The starting design was an 84-residue helical minibinder that lay with its second and third helices against a mostly helical face of its target, the bacterial serine-protein kinase RsbW.

Target sequence: MKDEIIVPAIFENLSVIAEFLQEKIKQEHLASRKAWELLLVTDEICSHIIQFRKYDKTIDKLKIIWKAFPDMVEIIIETNGIPFNPLELNSPEDKKEEEEESLGGMGIHLVKKMVDEIKYIRTNNSNILRLKKYRRSVRNKYDK

Starting binder sequence: MKTLDEIIDKLKEFEGEVSDEVQRQIRRVLFLKDLLEDGDIDEEDYEMILSIIRAFKVIAEKEGKDELVELAEQFLEVVEARNQ

Predicted structure:
Amino acid sequence: MKDEIIVPAIFENLSVIAEFLQEKIKQEHLASRKAWELLLVTDEICSHIIQFRKYDKTIDKLKIIWKAFPDMVEIIIETNGIPFNPLELNSPEDKKEEEEESLGGMGIHLVKKMVDEIKYIRTNNSNILRLKKYRRSVRNKYDK
Amino acid sequence: MKTLDEIIDKLKEFEGEVSDEVQRQIRRVLFLKDLLEDGDIDEEDYEMILSIIRAFKVIAEKEGKDELVELAEQFLEVVEARNQ
């Protein structure tokens, strides 16, 4: 049985994605901080993909896959369309940096800090982003 | 955390009645509920949490949503009081 959902790539469905992930996170008993990091990162990435639809209308759906392993969890975000890596906002310091800087939201820099591994893969017709979060921190100094 | 619960309940009343960007900001601050209730937050976490709430306030101000601006300010006060 697969742990996945497919939703239309519209902002209204970001809540559906969050609810799906919250259910999976609860089943895995992840620490509240790791849960928060995964929810926030996924929401940011999916938001960027949806915003990119104004440049590529062939993006019409988002597929979110949850995988749980003994030592980590993995979220896979898959969409069709032209090659688009949401981790690279592109045009170095061109026109969008000022708007991002005025928001207290995440930058790609913070996204990369909130997961343990993140990798973009382009297949024939799909953009695939794989996020991994380990259940145990190797260098966690404080554990209560 | 009765005051935090009241803020959360009020924010939920705005779901579906606001722009997509304000809705996204509401969702991001709602993600903070369980983290704040768990209480396992260090100083760097508090700075990021405040940044998220401040971003919500900025977007609410930009869109003229006065009640949401007040909720954001109340949320900041609750978070800052817990950090002492």

On the binder's second helix, Asp20 rested on target Phe11, and Arg24 and Arg27 formed salt bridges with target Glu44 and Asp43, respectively. Binder Arg28 lay against target Leu40, Phe31 against target Ala18, Leu39, Leu40 and Asp43, and Leu32 and Leu35 against target Trp36. The third helix added Met48 and Ile52 around that tryptophan, and its Asp45 paired with target Arg33.

All structures and outcomes here came from a structural model, so they are likely but unverified predictions. Each step changed the binder and was compared with the reference, the best design up to that point.

The first step, p.Arg27Lys in the second helix, was predicted to impair binding severely. Arginine had lain across target Leu14 and Ser15 while pairing with Asp43; with lysine, the model could not place the binder reliably. Positive charge alone was apparently insufficient.

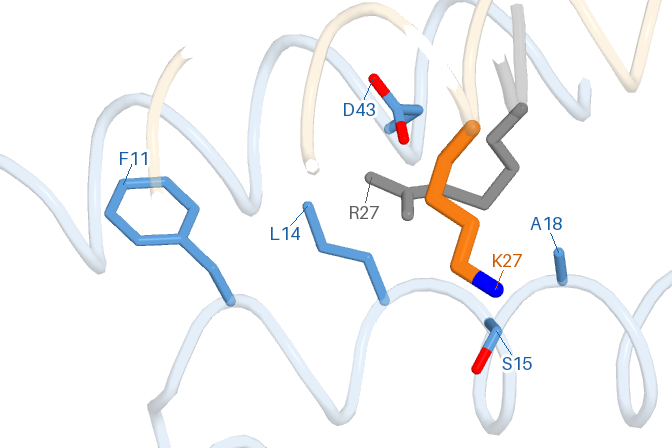
The p.Arg27Lys change near target Leu14, Ser15 and Asp43, with the old side chain gray, the new one orange and target residues blue. The close-ups each come from a single predicted structure, whose polar contacts are dashed; the text follows the consensus of the predictions, so the two can differ.

With p.Phe31Ile, the design was far inferior by the score. Isoleucine kept target Leu39 and Leu40 and touched Trp36, but lost Ala18 and Asp43. A shorter, branched side chain probably could not span the patch covered by the ring.

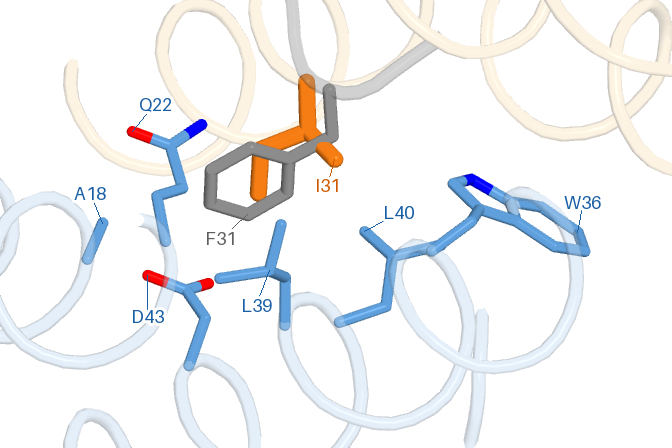
The p.Phe31Ile change among target Ala18, Trp36, Leu39, Leu40 and Asp43.

The p.Arg27Gln change was predicted to impair binding greatly. No dependable pose emerged here either. Glutamine, like lysine, lacks arginine's reach and its flat guanidinium group, which may have been needed to pack and engage target Asp43 at once.

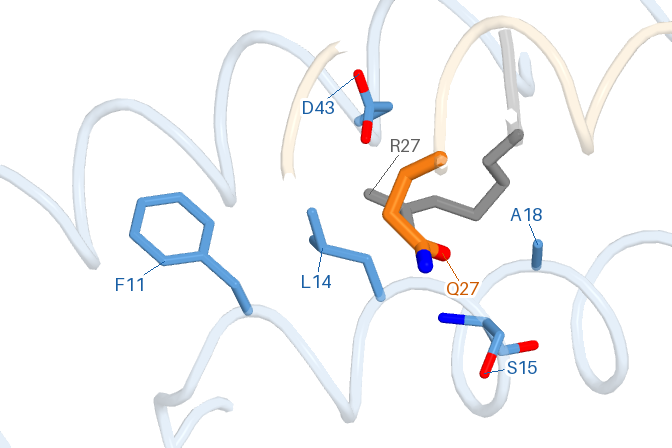
The p.Arg27Gln change beside target Leu14, Ser15 and Asp43.

Next, p.Asp38Glu left predicted binding essentially unchanged. At this edge of the second helix, aspartate had only grazed target Ser32, whereas the longer glutamate hydrogen-bonded to it. Such a bond may gain little in competition with water.

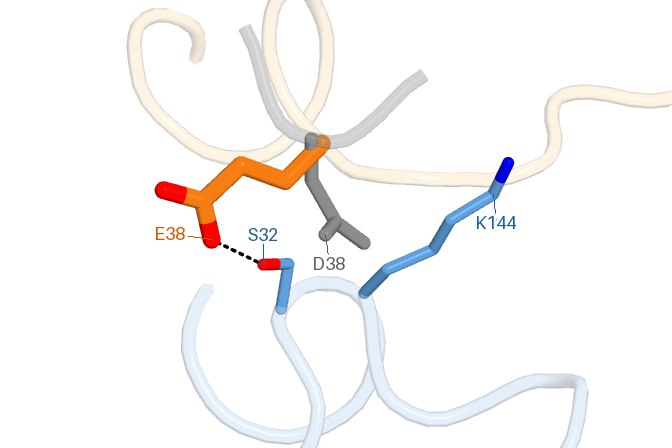
The p.Asp38Glu change next to target Ser32.

Together, p.Met48Ile and p.Ala55Ser in the third helix were predicted to improve binding, and both entered the reference. Isoleucine retained methionine's contacts with target Trp36 and Met114 and added Leu110, while serine gave up alanine's contact with target Gly104. Binder Glu44 also gained a salt bridge to target Lys113. Fuller hydrophobic packing was a plausible cause, although neither change was tested alone.

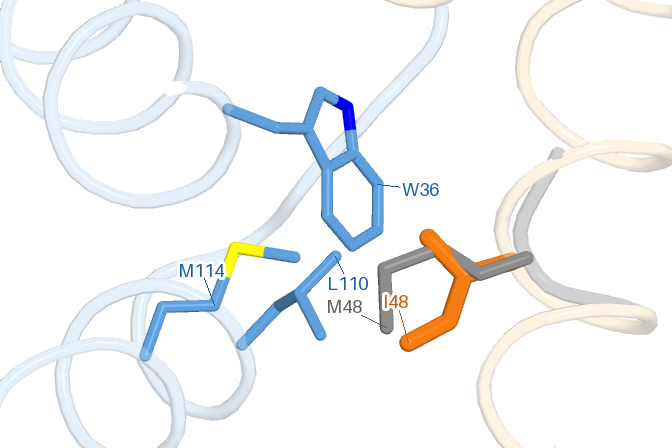
The p.Met48Ile change against target Trp36, Leu110 and Met114.

Against this new reference, p.Leu32Val proved much inferior by the score. Leucine had pressed on target Trp36, but valine, one carbon shorter, made no lasting contact, suggesting that covering the indole ring mattered.

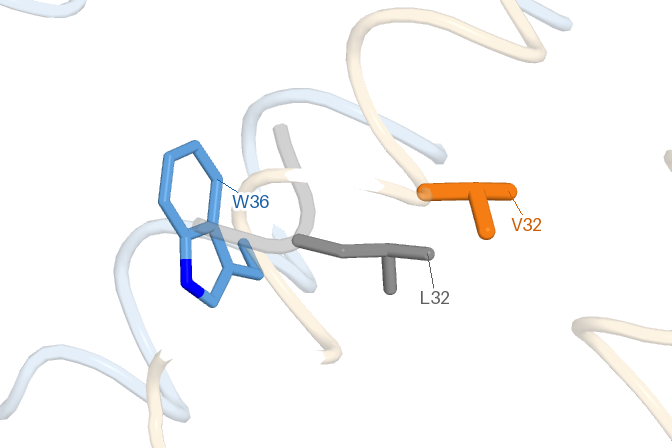
The p.Leu32Val change facing target Trp36.

Combining p.Leu35Phe with p.Ile48Gly was predicted to impair binding sharply. Both positions lost target Trp36: phenylalanine lay on target Arg33 and Met114, and glycine merely brushed Leu110. The binder shifted, breaking the salt bridge from its Arg24 to target Glu44. Glycine removes packing and tends to destabilize helices, making it a reasonable but unproven suspect.

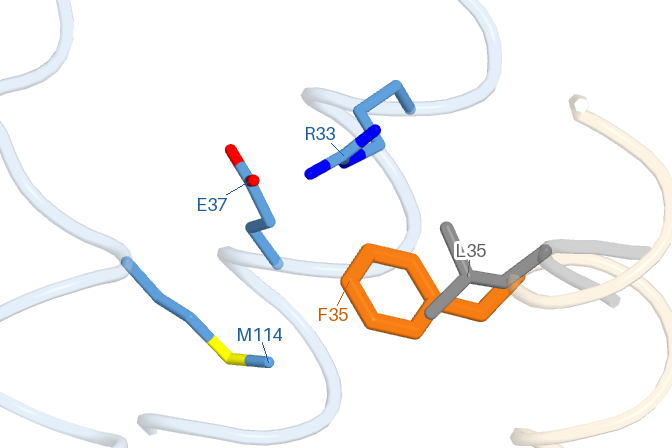
The p.Leu35Phe change near target Arg33 and Met114, with the old binder superimposed on the new pose.

When p.Phe31Ile was tried on the updated reference, it was again far inferior by the score. Isoleucine held target Leu40 and Asp43 but missed Ala18 and Leu39. The binder moved, and its Ile48 came off target Leu110.

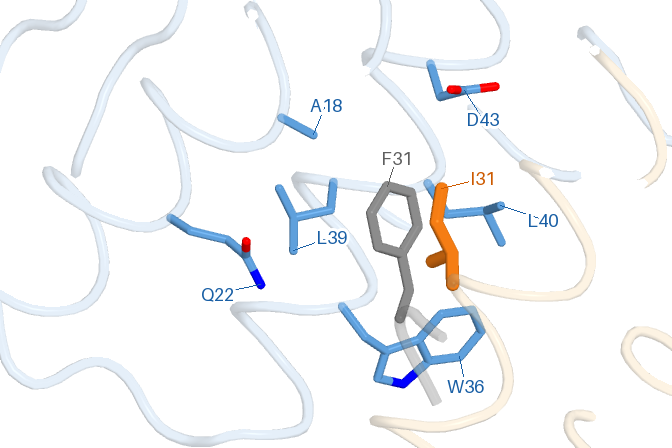
The p.Phe31Ile change beside target Ala18, Leu39, Leu40 and Asp43.

The pair p.Arg28Leu and p.Ser55Asn made little difference to the score. Arginine had packed on target Leu40 and hydrogen-bonded to the Gly104 backbone; leucine leaned on target Asp43 instead. Asparagine skimmed target Ser102 through Gly105, and binder Phe31 lost target Leu40. The contacts did not explain why these losses were tolerated.

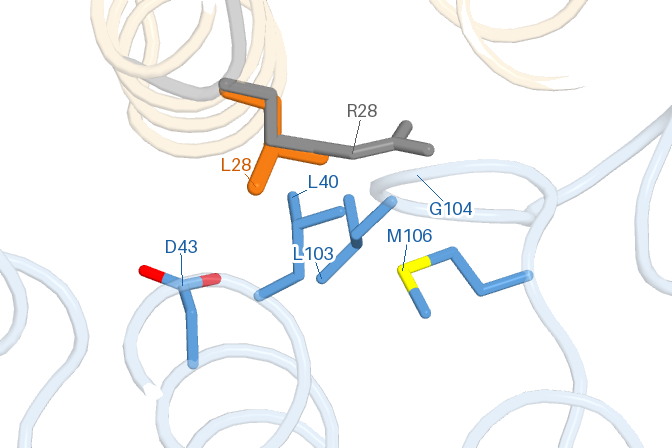
The p.Arg28Leu change near target Leu40, Asp43 and Gly104.

Predicted binding also held steady with p.Ser55Gln. Neither side chain made a persistent contact with the target, so this third-helix position seemed to contribute little.

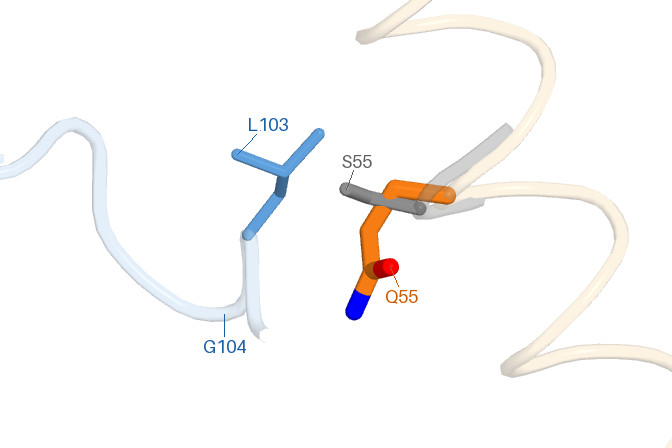
The p.Ser55Gln change near target Leu103 and Gly104.

A step joining p.Glu21Ile and p.Leu35Phe scored about level with the reference. Position 21, early in the second helix, stayed clear of the target. Phenylalanine preserved leucine's contacts with target Arg33 and Trp36 and added Ser32, indicating room for a ring.

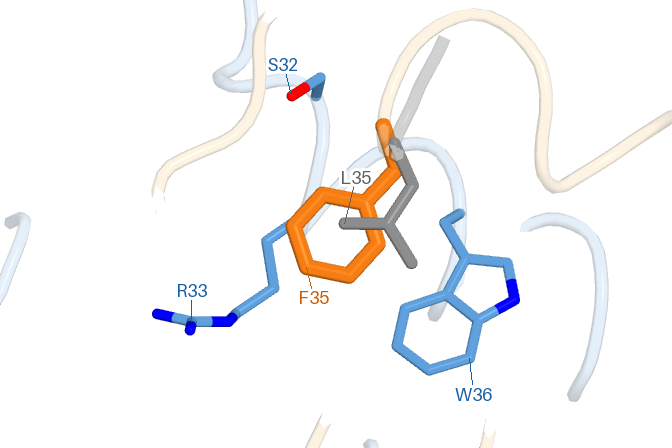
The p.Leu35Phe change, made with p.Glu21Ile, against target Ser32, Arg33 and Trp36.

Pairing p.Glu21Tyr with p.Leu35Phe was predicted to impair binding heavily. Phenylalanine met the same target residues as in the previous step, while tyrosine just reached target Glu100. The pose shifted, breaking the links from binder Asp38 to target Ser32 and from binder Glu44 to target Lys113. Only position 21 distinguished the two steps, which implicated the tyrosine, though its faint contact offered no clear mechanism.

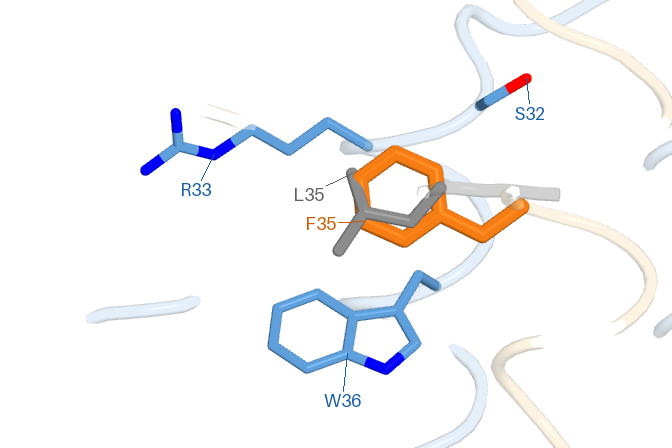
The p.Leu35Phe change, made with p.Glu21Tyr, beside target Ser32, Arg33 and Trp36.

The p.Phe31Val variant was far inferior by the score. Valine abandoned all of the ring's partners and touched only target Trp36; the binder shifted, and its Arg27 lost the salt bridge to target Asp43. Every smaller residue tried at position 31 had missed target Ala18, consistent with a need for the ring's span.

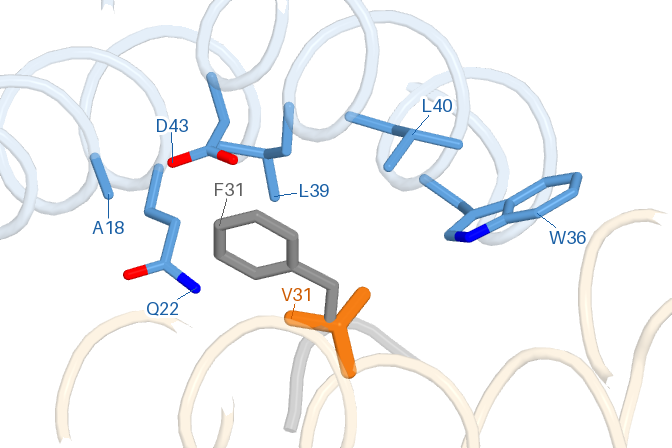
The p.Phe31Val change among target Ala18, Trp36, Leu39, Leu40 and Asp43.

For p.Leu35Asp with p.Asp38His, the model predicted greatly impaired binding. The new aspartate hydrogen-bonded to target Ser32, Trp36 and the Arg33 backbone, while histidine lost the bond to Ser32. Binder Phe31 and Glu44 also lost target Asp43 and Lys113, respectively. Stripping water from a carboxylate may have cost more than the new bonds repaid, but the two changes were not separated.

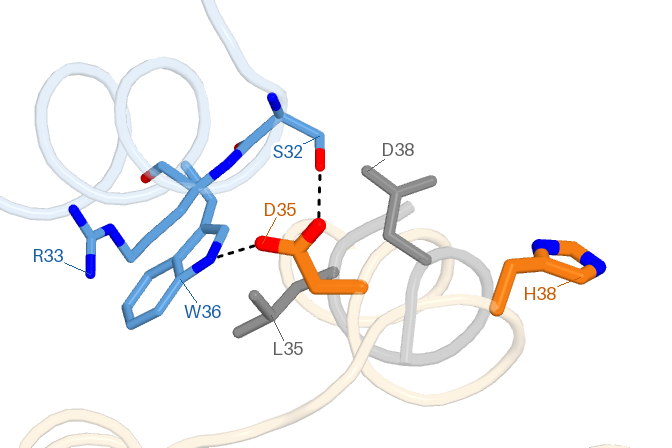
The p.Leu35Asp and p.Asp38His changes near target Ser32, Arg33 and Trp36.

Introducing p.Gln25Val and p.Arg28Phe gave a design much inferior by the score. Valine settled on target Leu103, which glutamine had only grazed. Phenylalanine lost arginine's bond to the target Gly104 backbone and spread over Leu39, Leu40 and Asp43. It may have crowded binder Phe31, which lost target Ala18 and Leu40.

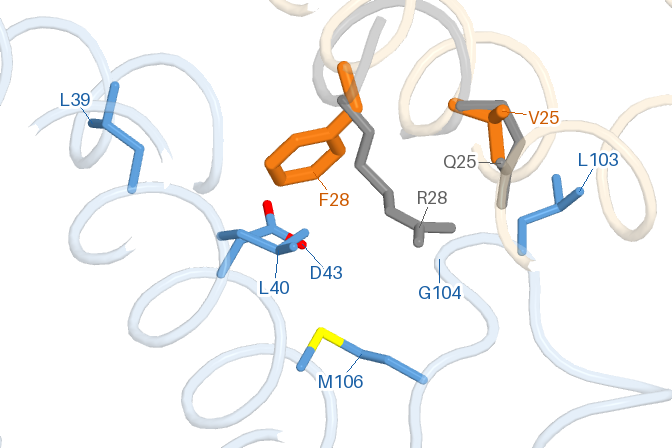
The p.Arg28Phe and p.Gln25Val changes near target Leu39, Leu40, Asp43 and Leu103.

On its own, p.Leu35Tyr was predicted to improve binding, and it was carried into the reference. Tyrosine packed on target Ser32, Arg33 and Trp36, as phenylalanine had in the steps that also changed position 21, and added a hydrogen bond to Arg33. Binder Asp42 and Glu44 also engaged that arginine, although binder Arg27 left target Ser15. A ring with a polar tip seemed well suited to this partly aromatic, partly charged surface.

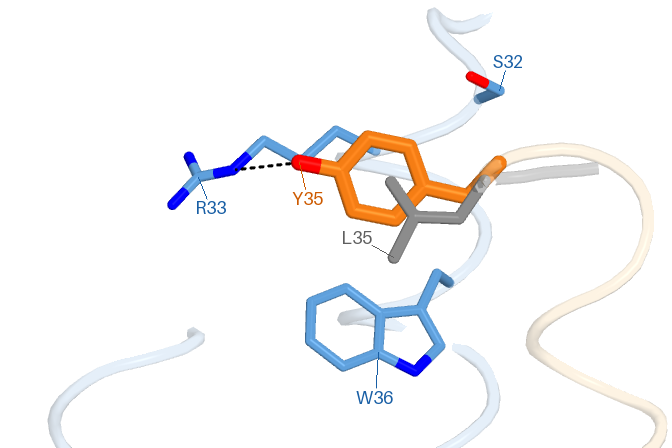
The p.Leu35Tyr change against target Ser32, Arg33 and Trp36.

Relative to that design, p.Arg28Asn with p.Ile53Val was predicted to impair binding substantially. Asparagine still touched target Leu40, and position 53 in the third helix had no stable target contact before or after. Yet the pose moved, separating binder Arg27 from target Leu14 and binder Asp42 from target Arg33. Contacts at the changed positions did not account for this.

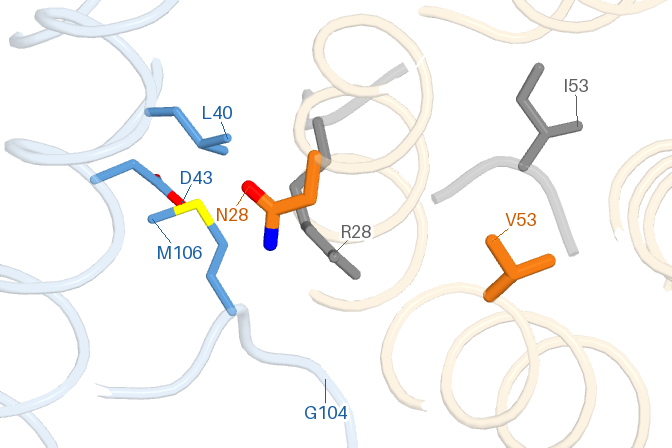
The p.Arg28Asn and p.Ile53Val changes, with target Leu40, Asp43 and Gly104.

The combination of p.Arg27Lys and p.Leu32Phe was far inferior by the score. Phenylalanine kept leucine's contact with target Trp36, but lysine touched only Ser15, giving up Leu14 and the Asp43 salt bridge, which binder Arg24 took over. Lysine's earlier result on its own made it the likelier cause.

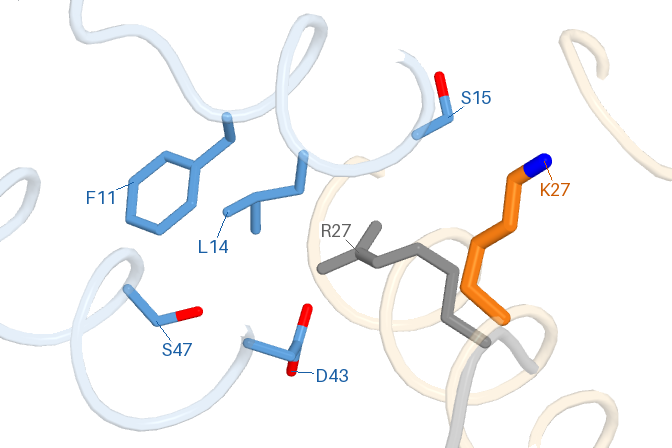
The p.Arg27Lys change near target Leu14, Ser15 and Asp43.

With p.Asp20Asn and p.Arg24Lys, predicted binding stayed much the same. Asparagine remained on target Phe11 and removed a negative charge close to target Glu12, while lysine preserved the salt bridge to target Glu44. A simple positive charge appeared sufficient at position 24.

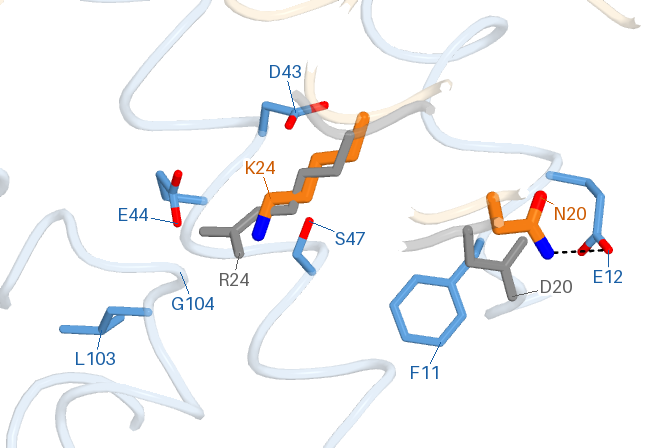
The p.Arg24Lys and p.Asp20Asn changes near target Phe11, Glu12 and Glu44.

The best design overall carried p.Leu35Tyr, p.Met48Ile and p.Ala55Ser. It was far superior to the start by the score, and its interface was predicted with confidence.

Final binder sequence: MKTLDEIIDKLKEFEGEVSDEVQRQIRRVLFLKDYLEDGDIDEEDYEIILSIIRSFKVIAEKEGKDELVELAEQFLEVVEARNQ

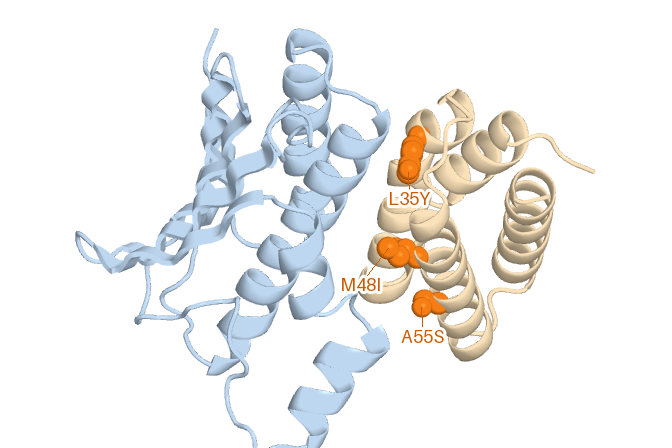
The final complex, with the target pale blue, the binder pale orange and the side chains that differ from the start as orange spheres.

For this target, the predictions favored a binder built around Arg27, pairing with target Asp43, and Phe31, spanning target Ala18, Leu39 and Leu40. They favored enclosing target Trp36 with substantial hydrophobic side chains: leucine at binder position 32, isoleucine at 48, and at 35 a tyrosine that also hydrogen-bonded to target Arg33. In the best design, binder Asp42, Glu44 and Asp45 surrounded that arginine, and Arg24 paired with target Glu44. Binder positions 20, 24, 38 and 55 tolerated similar polar residues.

The predictions argued against replacing binder Arg27, even with lysine, against shrinking Phe31 or Leu32, and against tyrosine at 21. Glycine at 48, aspartate at 35 and phenylalanine or asparagine at 28 also warranted caution, though each was tried only alongside another change.